The target is a dTTP/UTP pyrophosphatase from Erysipelotrichaceae, or possibly one domain of it. Its site combines a helical face, the edge of a strand and nearby loops, and the binder is a helical minibinder of 66 residues. Every structure and binding effect described here is a computational prediction, not a measurement.

Target sequence: MRDIILASQSPRRKELMESVGIPFRVMVSDSEEVFNEAIAIEDAIQEVAIAKAQSIAKQHPESIVIGCDTIVYQNGKILGKPKDQEEAFQMLKSYSNSSHQVISGVAIIANGKIESFASVTEVHFYPLSDEEILAYIEAEQPYDKAGAYGIQEKAKAFVKSIDGDYFTIMGLPIAALYQRLKKFQ

Starting binder: RRLRDFSEEEQQLYRQAIAFFYENGSPEQLKRFRAFFFGGGAAEVLEYVSQNRSLEEYLRERFLAQ

Computed backbone of the complex, before any changes:
């Protein structure tokens, strides 16, 4: 089995890798990720994933290195981590009775080759009252979550439907990644 | 134009170039490369490399040299 390095400390990404039986280890380095605003978001996020993977891959040429980045995207804008309660409220309010995208970019670097892909999932929310939104923010404190929510906890009750891959919403399109990794074994 | 609209060979070269610039270049040099590649330069890159030449050599000479 090839040595596989996940270039992420995300607990959710680690959980997903473990859940499908992929043996791996974690290594990260500080890299500044800047999204290219001049190209399509699906391409830009793949560049970020490549940058994350490359910072590790150069030190481990015999390893398969996986990089990943995940964003919430709505009305042409990336919704990052909310800085305070007001921003979290406005983000969640904007999803109420509406939709947004969760997009993951993934890079796989092995044998001097770079593969990458993007996974896009459309998420549709039920109508949310202001009271529901405020209660969610108070209970979950979602300031460390892009787009002001995480799907695995209480916010799953807000989701009317998804079109795409649930695991992309969690932060890693694990099924697509697994299928791609088979080609390296 | 999207990256996926290029040939698979051109897409591979683009991804390798992105990795190269993150390690060896500046944001400005990377921006110039992107504009060049999507602006019709992909064919030049592919032709250079198809002559058994190094992509890294090309990128250094074309975008990093000074």
């Amino acid at each position: 089995m090839r040595d596989i390095i996940l270039a992420s400390q995300s607990p959710r990404r680690k959980e997903l890798m473990e859940s499908v039986g992929i043996p791996f280890r974690v290594m990260v380095s500080d890299s500044e990720e800047v999204f290219n605003e001049a190209i399509a978001i699906e391409d830009a996020i793949q560049e970020v994933a490549i940058a994350k993977a490359q910072s590790i891959a150069k030190q481990h040429p015999e390893s398969i290195v996986i990089g990943c980045d995940t964003i919430v995207y709505q009305n042409g804008k990336i919704l990052g981590k909310p800085k305070d309660q007001e921003e979290a409220f406005q983000m969640l309010k904007s999803y109420s009775n509406s939709s947004h995208q969760v997009i993951s970019g993934v890079a796989i670097i092995a044998n001097g080759k770079i593969e990458s892909f993007a996974s896009v999932t459309e998420v549709h929310f039920y109508p949310l009252s202001d009271e529901e939104i405020l209660a969610y923010i108070e209970a979950e404190q979602p300031y460390d979550k892009a787009g002001a929510y995480g799907i695995q906890e209480k916010a799953k009750a807000f989701v009317k439907s998804i079109d795409g891959d649930y695991f992309t919403i969690m932060g890693l399109p694990i099924a697509a990644l697994y299928q791609r990794l088979k080609k390296f074994q | 134009r999207r990256l996926r609209d290029f040939s698979e060979e051109e897409q591979q070269l683009y991804r390798q170039a992105i990795a190269f610039f993150y390690e060896n270049g500046s944001p400005e040099q990377l921006k110039r490369f992107r504009a060049f590649f999507f602006g019709g330069g992909a064919a030049e890159v592919l032709e250079y490399v198809s002559q058994n030449r190094s992509l890294e050599e090309y990128l250094r000479e074309r975008f990093l040299a000074q």

The target's helical face runs from acidic Glu42, Asp43 and Glu47, past nonpolar Ile50 and Ala51, to Gln54, Ser55 and Lys58. The strand supplies Lys113, Ile114 and Ser116, and the loops Val34, Asn36, Ile39, Ala40 and Gly112. Each design below is made from and compared with the parent, meaning the best binder so far.

Leu3Lys, Gln12Val, Ala19Tyr and Phe38Tyr together are expected to weaken binding greatly. In the parent, Leu3 in the opening loop makes a backbone hydrogen bond to target Asp43. On helix 1, Gln12 bonds to the backbone of target Ile114 and Ala19 rests against target Gln54, while Phe38 on helix 2 only grazes target Ile39. The variant has no reliable placement. Valine lacks glutamine's amide and tyrosine may crowd the alanine's space, but no single change can be blamed.

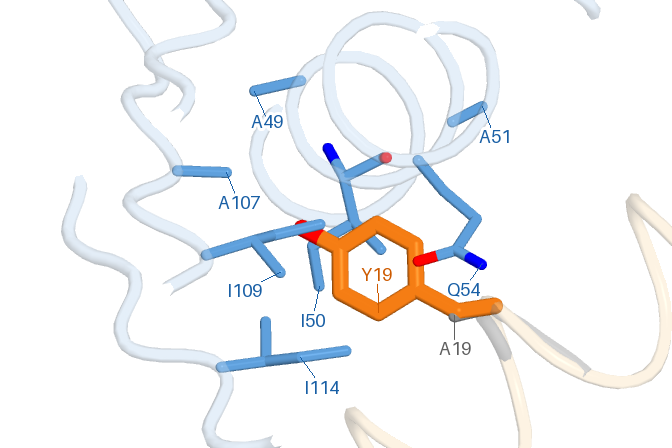
Ala19Tyr laid onto the parent's pose near target Ile50, Gln54 and Ile114, with the old side chain gray, the new one orange and target residues blue. The close-ups each come from a single predicted structure, whose polar contacts are dashed; only those that persist from model to model count as bonds in the text.

Arg15Tyr with Glu23Ala, applied to this binder, yields a far looser binder in the prediction. Both sit on helix 1: Arg15 lies across target Ile50 and Ile114 and hydrogen-bonds to the Ile114 backbone, while Glu23 forms a salt bridge with target Lys58. With both replaced, the model cannot settle on a binding mode, so the starting binder stays.

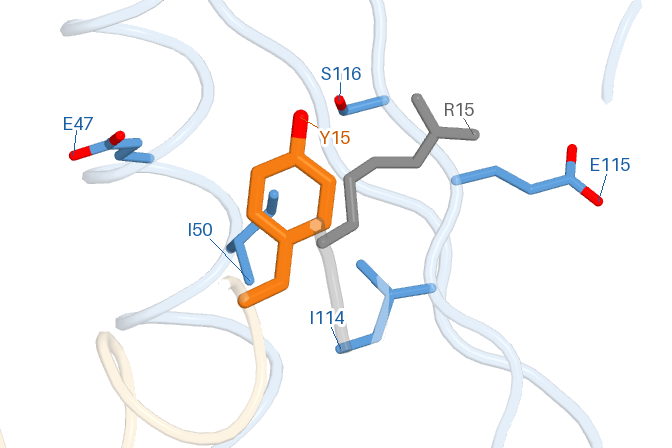
Arg15Tyr beside target Ile50, Ile114 and Ser116.

If Phe38Trp goes ahead, the parent is predicted to be outperformed. Where phenylalanine only brushes target Ile39, the larger indole packs against it, probably burying more nonpolar surface. The gain comes even though binder Glu23 loses its salt bridge to target Lys58. Trp38 is carried forward.

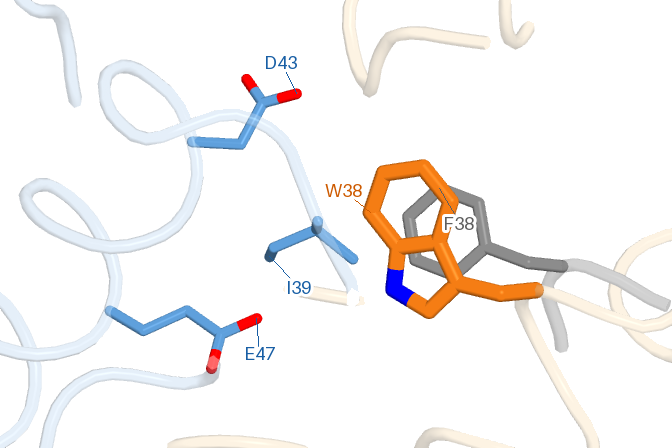
Phe38Trp beside target Ile39, Asp43 and Glu47.

Scoring Arg15Gln suggests much poorer binding, and this one change leaves the binder without a dependable pose. Glutamine can still donate hydrogen bonds, but it is shorter and uncharged. My reading is that arginine's length lets it cover target Ile50 and Ile114 while its tip reaches the strand backbone. Arg15 stays.

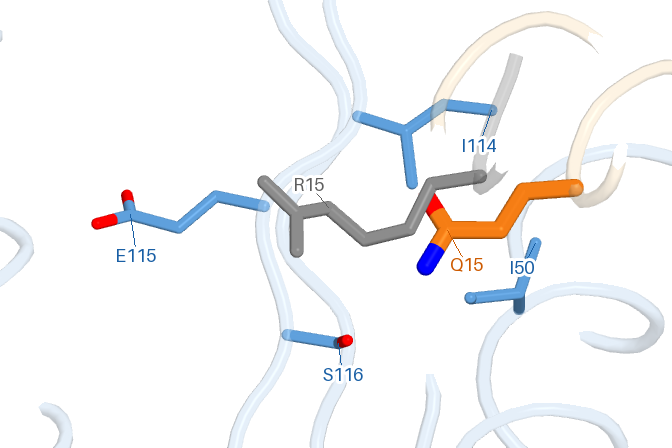
Arg15Gln beside target Ile50, Ile114 and Ser116.

Lys31Glu and Arg34Ser, both on helix 2, are expected to improve binding. Lys31 has no lasting contact, whereas Glu31 leans on target Asn36. Ser34 gives up arginine's salt bridge to target Glu47 and hydrogen-bonds to Asn36. Binder Leu3, Ile18 and Tyr22 also gain packing on target Asp43, Ile50 and Gln54 respectively, although Arg2 leaves target Ala40. The shorter side chain at 34 may let the binder seat more closely. The pair enters the parent.

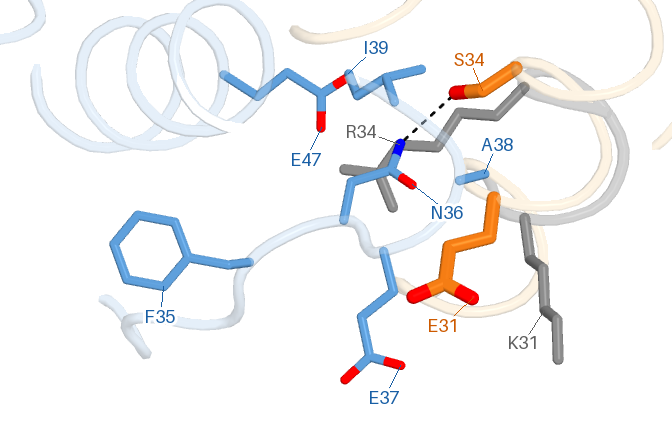
Arg34Ser and Lys31Glu beside target Asn36, Glu37 and Glu47.

Gln12Tyr with Leu30Tyr yields a looser binder in the model. Tyr12 packs against target Lys113, which glutamine hardly reaches in this parent. On helix 2, Leu30 simply rests on target Glu47, while Tyr30 packs against and hydrogen-bonds to both Asn36 and Glu47. However, binder Leu3 loses its packing on target Asp43, and Glu31 its packing on Asn36. The rings may gain local contacts at the cost of overall fit, and neither is kept.

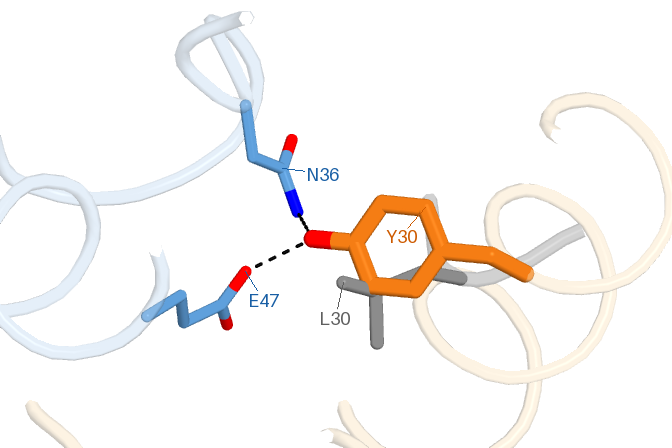
Leu30Tyr beside target Asn36 and Glu47.

If Arg4His, Tyr14Thr, Tyr22His and Trp38Phe go ahead, the parent is predicted to remain much the better binder. His4 drops the opening loop's salt bridge from Arg4 to target Glu42. Thr14, on helix 1, loses tyrosine's packing and hydrogen bond with target Glu47. His22 adds hydrogen bonds to target Ser55 and the Ala51 backbone, and Phe38 still meets target Ile39. Losing two links to acidic residues while undoing the tryptophan change plausibly outweighs the new bonds.

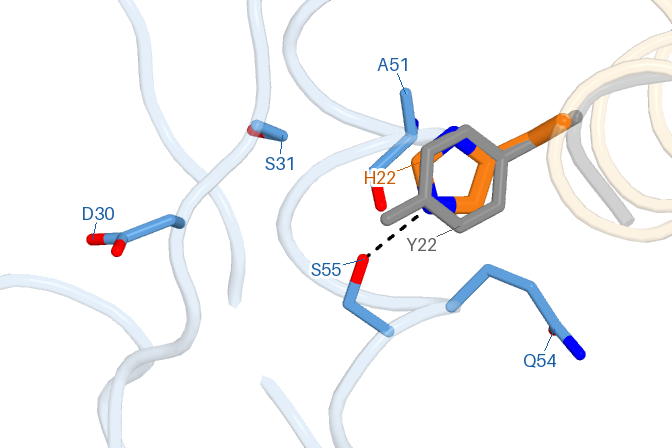
Tyr22His beside target Ala51, Gln54 and Ser55.

Scoring Ile18Val, Glu23Ala, Glu31Lys and Arg60Glu suggests essentially unchanged binding, so the parent stands. Val18 on helix 1 keeps isoleucine's packing on target Glu47 and Ile50. Ala23 loses the contacts with target Gln54 and Lys58, while Lys31 trades packing on target Asn36 for a salt bridge to Glu37. Position 60, on helix 4, stays off the interface. Gains and losses may cancel, but Glu23 looks dispensable, which points to Arg15Tyr as the trouble in their earlier pairing.

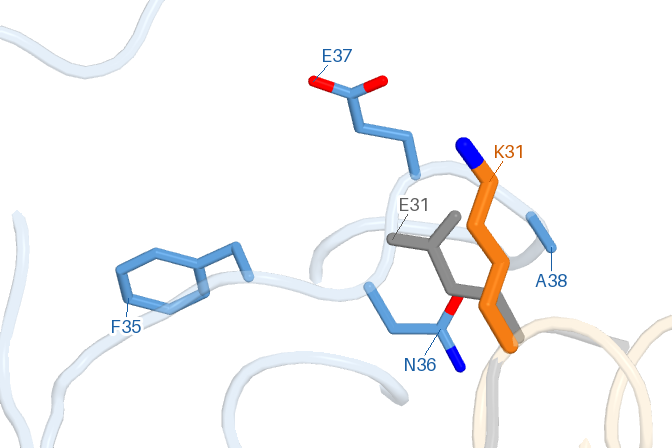
Glu31Lys beside target Asn36 and Glu37.

Leu30Arg with Leu46Arg is expected to leave binding about as is. Arg30 loses leucine's packing on target Glu47 and forms no stable salt bridge in return, so a nearby opposite charge does not guarantee a pair. Position 46, on helix 3, has no lasting target contact either way. The parent is retained.

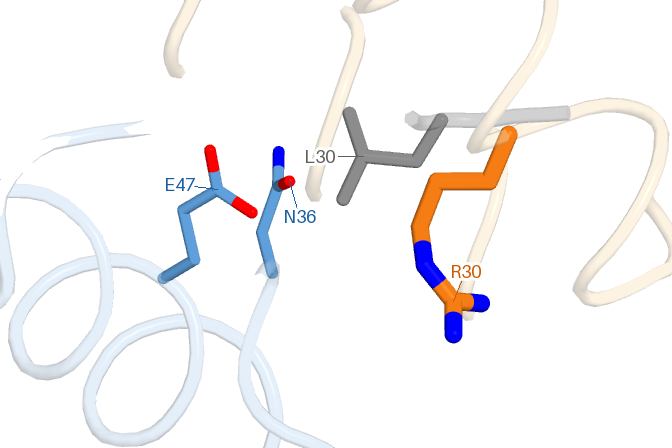
Leu30Arg beside target Asn36 and Glu47.

Arg2Ile, Leu3Tyr, Arg4Lys and Glu23Arg yield a predicted binder that is far looser and has no convincing placement. In the parent, Arg2 forms salt bridges with target Glu42 and Asp43, Leu3 holds Asp43, and Arg4 pairs with Glu42. Isoleucine removes one of those positive charges, and Arg23 would face the like charge of target Lys58. Either could hurt, and the set is dropped.

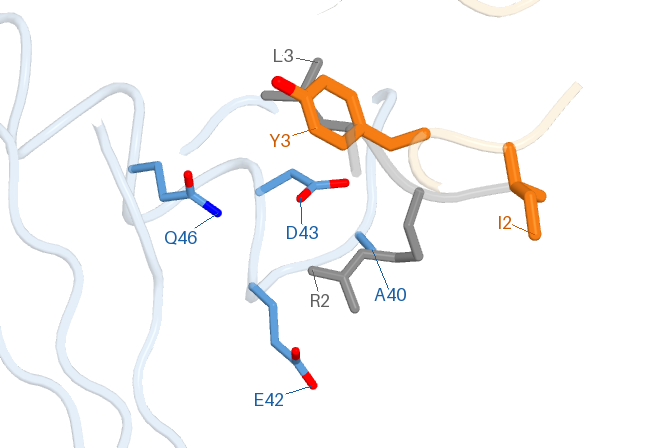
Arg2Ile and Leu3Tyr laid onto the parent's pose near target Glu42 and Asp43.

If Arg2Glu, Leu3Lys, Arg15Leu and Leu30Asp go ahead, the parent is predicted to win by a wide margin. No trustworthy pose emerges. Glu2 would put negative charge by target Glu42 and Asp43, and Asp30 would do so by Glu47. Leucine also cannot make the hydrogen bond that Arg15 gives target Ser116 in this parent.

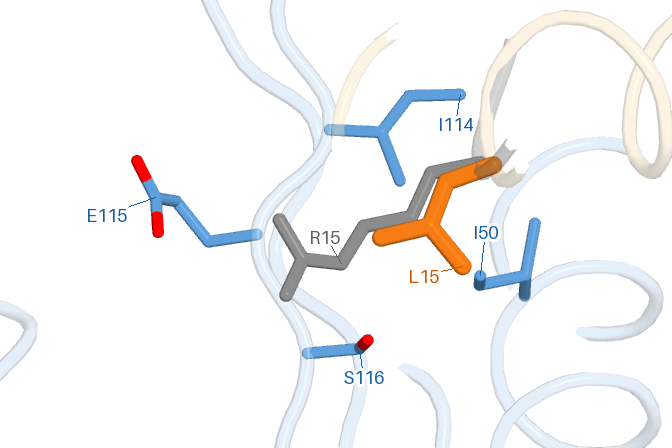
Arg15Leu laid onto the parent's pose near target Ile50, Ile114 and Ser116.

Scoring Ala19Leu with Leu30Phe suggests much poorer binding. Leu19 keeps alanine's contact with target Gln54 and adds Ile114, while Phe30 rests on target Glu47 as leucine does. Elsewhere, binder Arg15, Glu23 and Glu31 lose interactions with target Glu115, Lys58 and Asn36 respectively. Extra bulk may wedge the surfaces apart, though the contacts hardly explain so large a drop. Both changes are discarded.

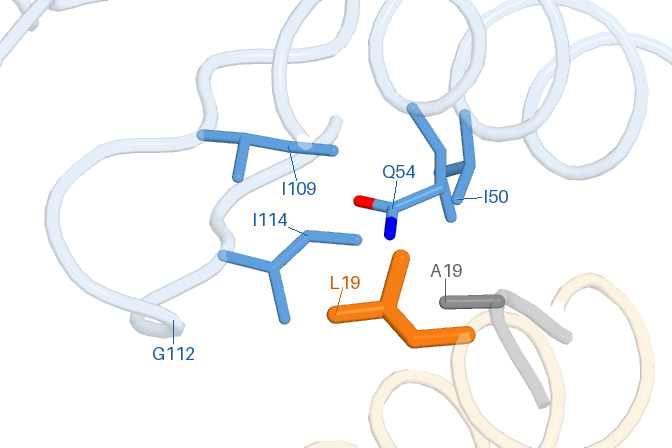
Ala19Leu beside target Ile50, Gln54 and Ile114.

Gln16Leu, Tyr22Ser, Pro27Lys and Leu30Arg are expected to improve binding. On helix 1, Leu16 exchanges a hydrogen bond to the backbone of target Gly112 for packing on Ile114. Ser22 keeps tyrosine's contact with target Ala51 but gives up Gln54 and Ser55. On helix 2, Lys27 rests on target Val34 as proline does, and Arg30 leaves Glu47 and just skims Val34. Nonpolar cover for Ile114 is an attractive explanation, but nothing isolates it. All four pass into the new parent.

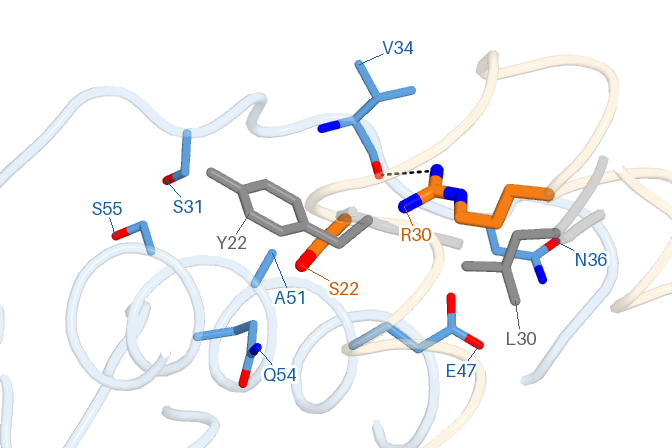
Tyr22Ser and Leu30Arg with target Val34, Glu47, Ala51 and Gln54.

Arg1Tyr with Ile18His yields a much looser binder in the prediction. Either residue at position 1 only grazes target Asp43. His18 keeps the packing on target Glu47 and Ile50 and adds a hydrogen bond to the Glu47 backbone, so the contacts alone do not account for the loss. Burying a polar ring against Ile50 may be costly. The parent stays.

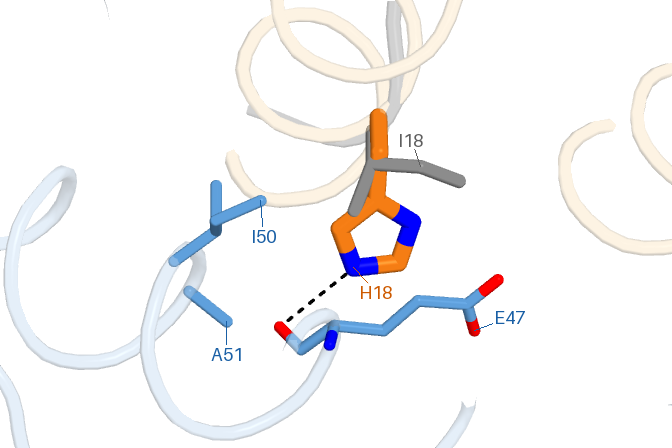
Ile18His beside target Glu47, Ile50 and Ala51.

If Gln12Leu, Arg15Asp, Ala19Ser and Ser34Ala go ahead, the parent is predicted to stay far ahead. The variant finds no reliable pose. Leu12 lacks the amide for bonding to the backbone of target Ile114, Ala34 lacks the hydroxyl for target Asn36, and Ser19 adds polarity against target Gln54. Short, acidic Asp15 is the strongest suspect, since Arg15Gln alone is already so damaging.

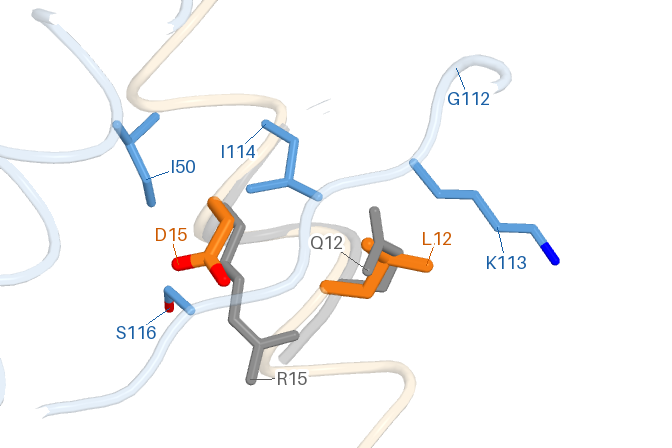
Arg15Asp and Gln12Leu laid onto the parent's pose near target Ile50, Lys113, Ile114 and Ser116.

Scoring Gln12Trp with Ile18Leu suggests much poorer binding. Trp12 still lies against target Lys113 but loses the hydrogen bond to the Ile114 backbone. Leu18 meets target Glu47 and Ile50 just as isoleucine does, although its different branching may fit less well. The missing bond is the visible cost, but the two effects cannot be separated. Neither change is kept.

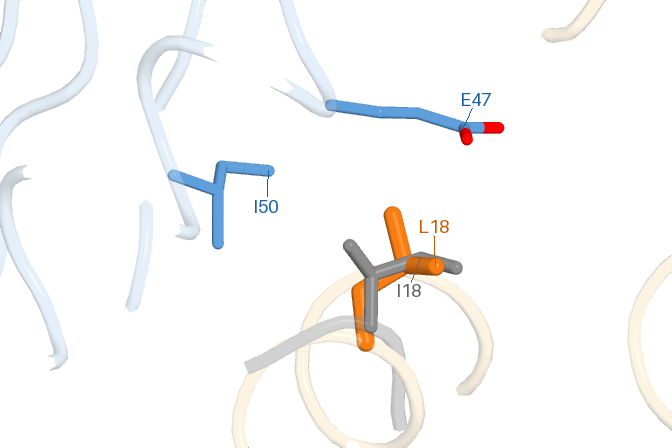
Ile18Leu beside target Glu47 and Ile50.

Glu23Leu is expected to leave binding roughly where it is. The salt bridge to target Lys58 disappears, and leucine packs against both Lys58 and Gln54. Either that packing compensates or the charge pair contributes little, as the earlier alanine variant hints. The parent keeps Glu23.

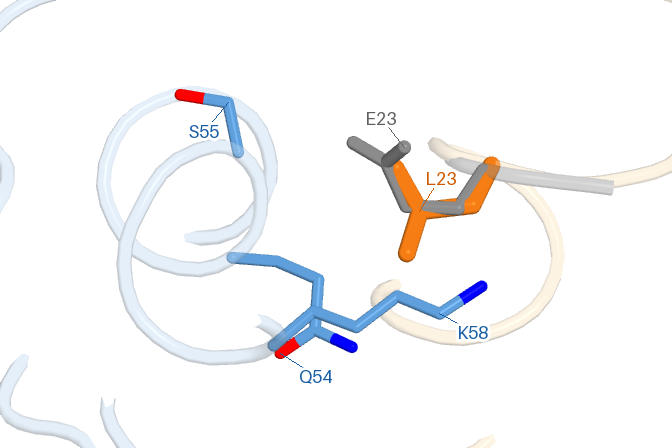
Glu23Leu beside target Gln54, Ser55 and Lys58.

Ala35Arg, applied to this binder, yields a design modelled as equivalent to the parent. Although position 35 adjoins Ser34 on helix 2, neither side chain makes a lasting target contact, which probably explains the tolerance. The change is not adopted.

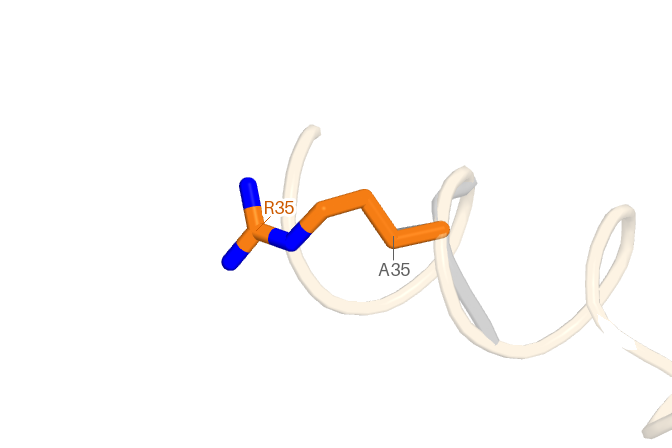
Ala35Arg, with no target residue close enough to be drawn.

The best design overall carries Gln16Leu, Tyr22Ser, Pro27Lys, Leu30Arg, Lys31Glu, Arg34Ser and Phe38Trp. It is predicted to bind far better than the starting binder, with a confidently modelled interface.

Final binder: RRLRDFSEEEQQLYRLAIAFFSENGSKEQRERFSAFFWGGGAAEVLEYVSQNRSLEEYLRERFLAQ

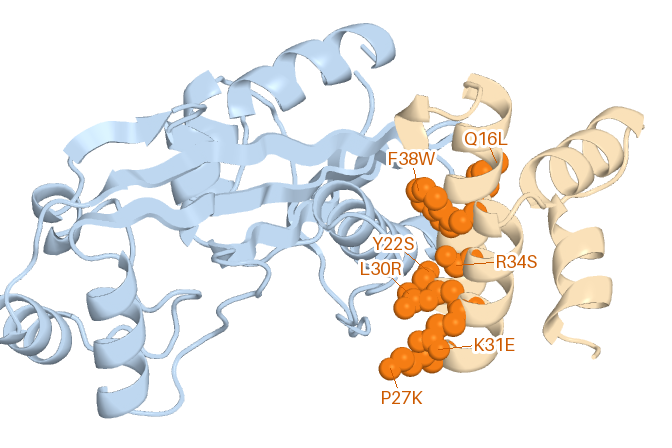
The whole final complex, with the target pale blue, the binder pale orange and the side chains that differ from the start as orange spheres.

For this target, the predictions most clearly favor binder Arg15, spanning target Ile50 and Ile114 and bonding to the Ile114 backbone and Ser116. Every design that replaces it fares far worse. Trp38 against target Ile39 is the one gain traced to a single change.

The remaining preferences come mostly from grouped changes and are less certain. On helix 1, they favor Gln12 for the target's strand backbone, Tyr14 for target Glu47, Leu16 over target Ile114, isoleucine or perhaps valine at 18, and a small Ala19 against target Gln54. Arginines at 2 and 4 suit the acidic patch at target Glu42 and Asp43, and Ser34 suits target Asn36. Binder positions 23 and 35 look permissive, as do 31, 46 and 60 on weaker evidence.

The models argue against negative charge facing the target's acidic residues, a polar ring at 18, and aromatic or extra bulk at 12, 19 and 30. Several such designs gain contacts yet are predicted to bind worse, so a new contact seems useful only when the rest of the interface still fits.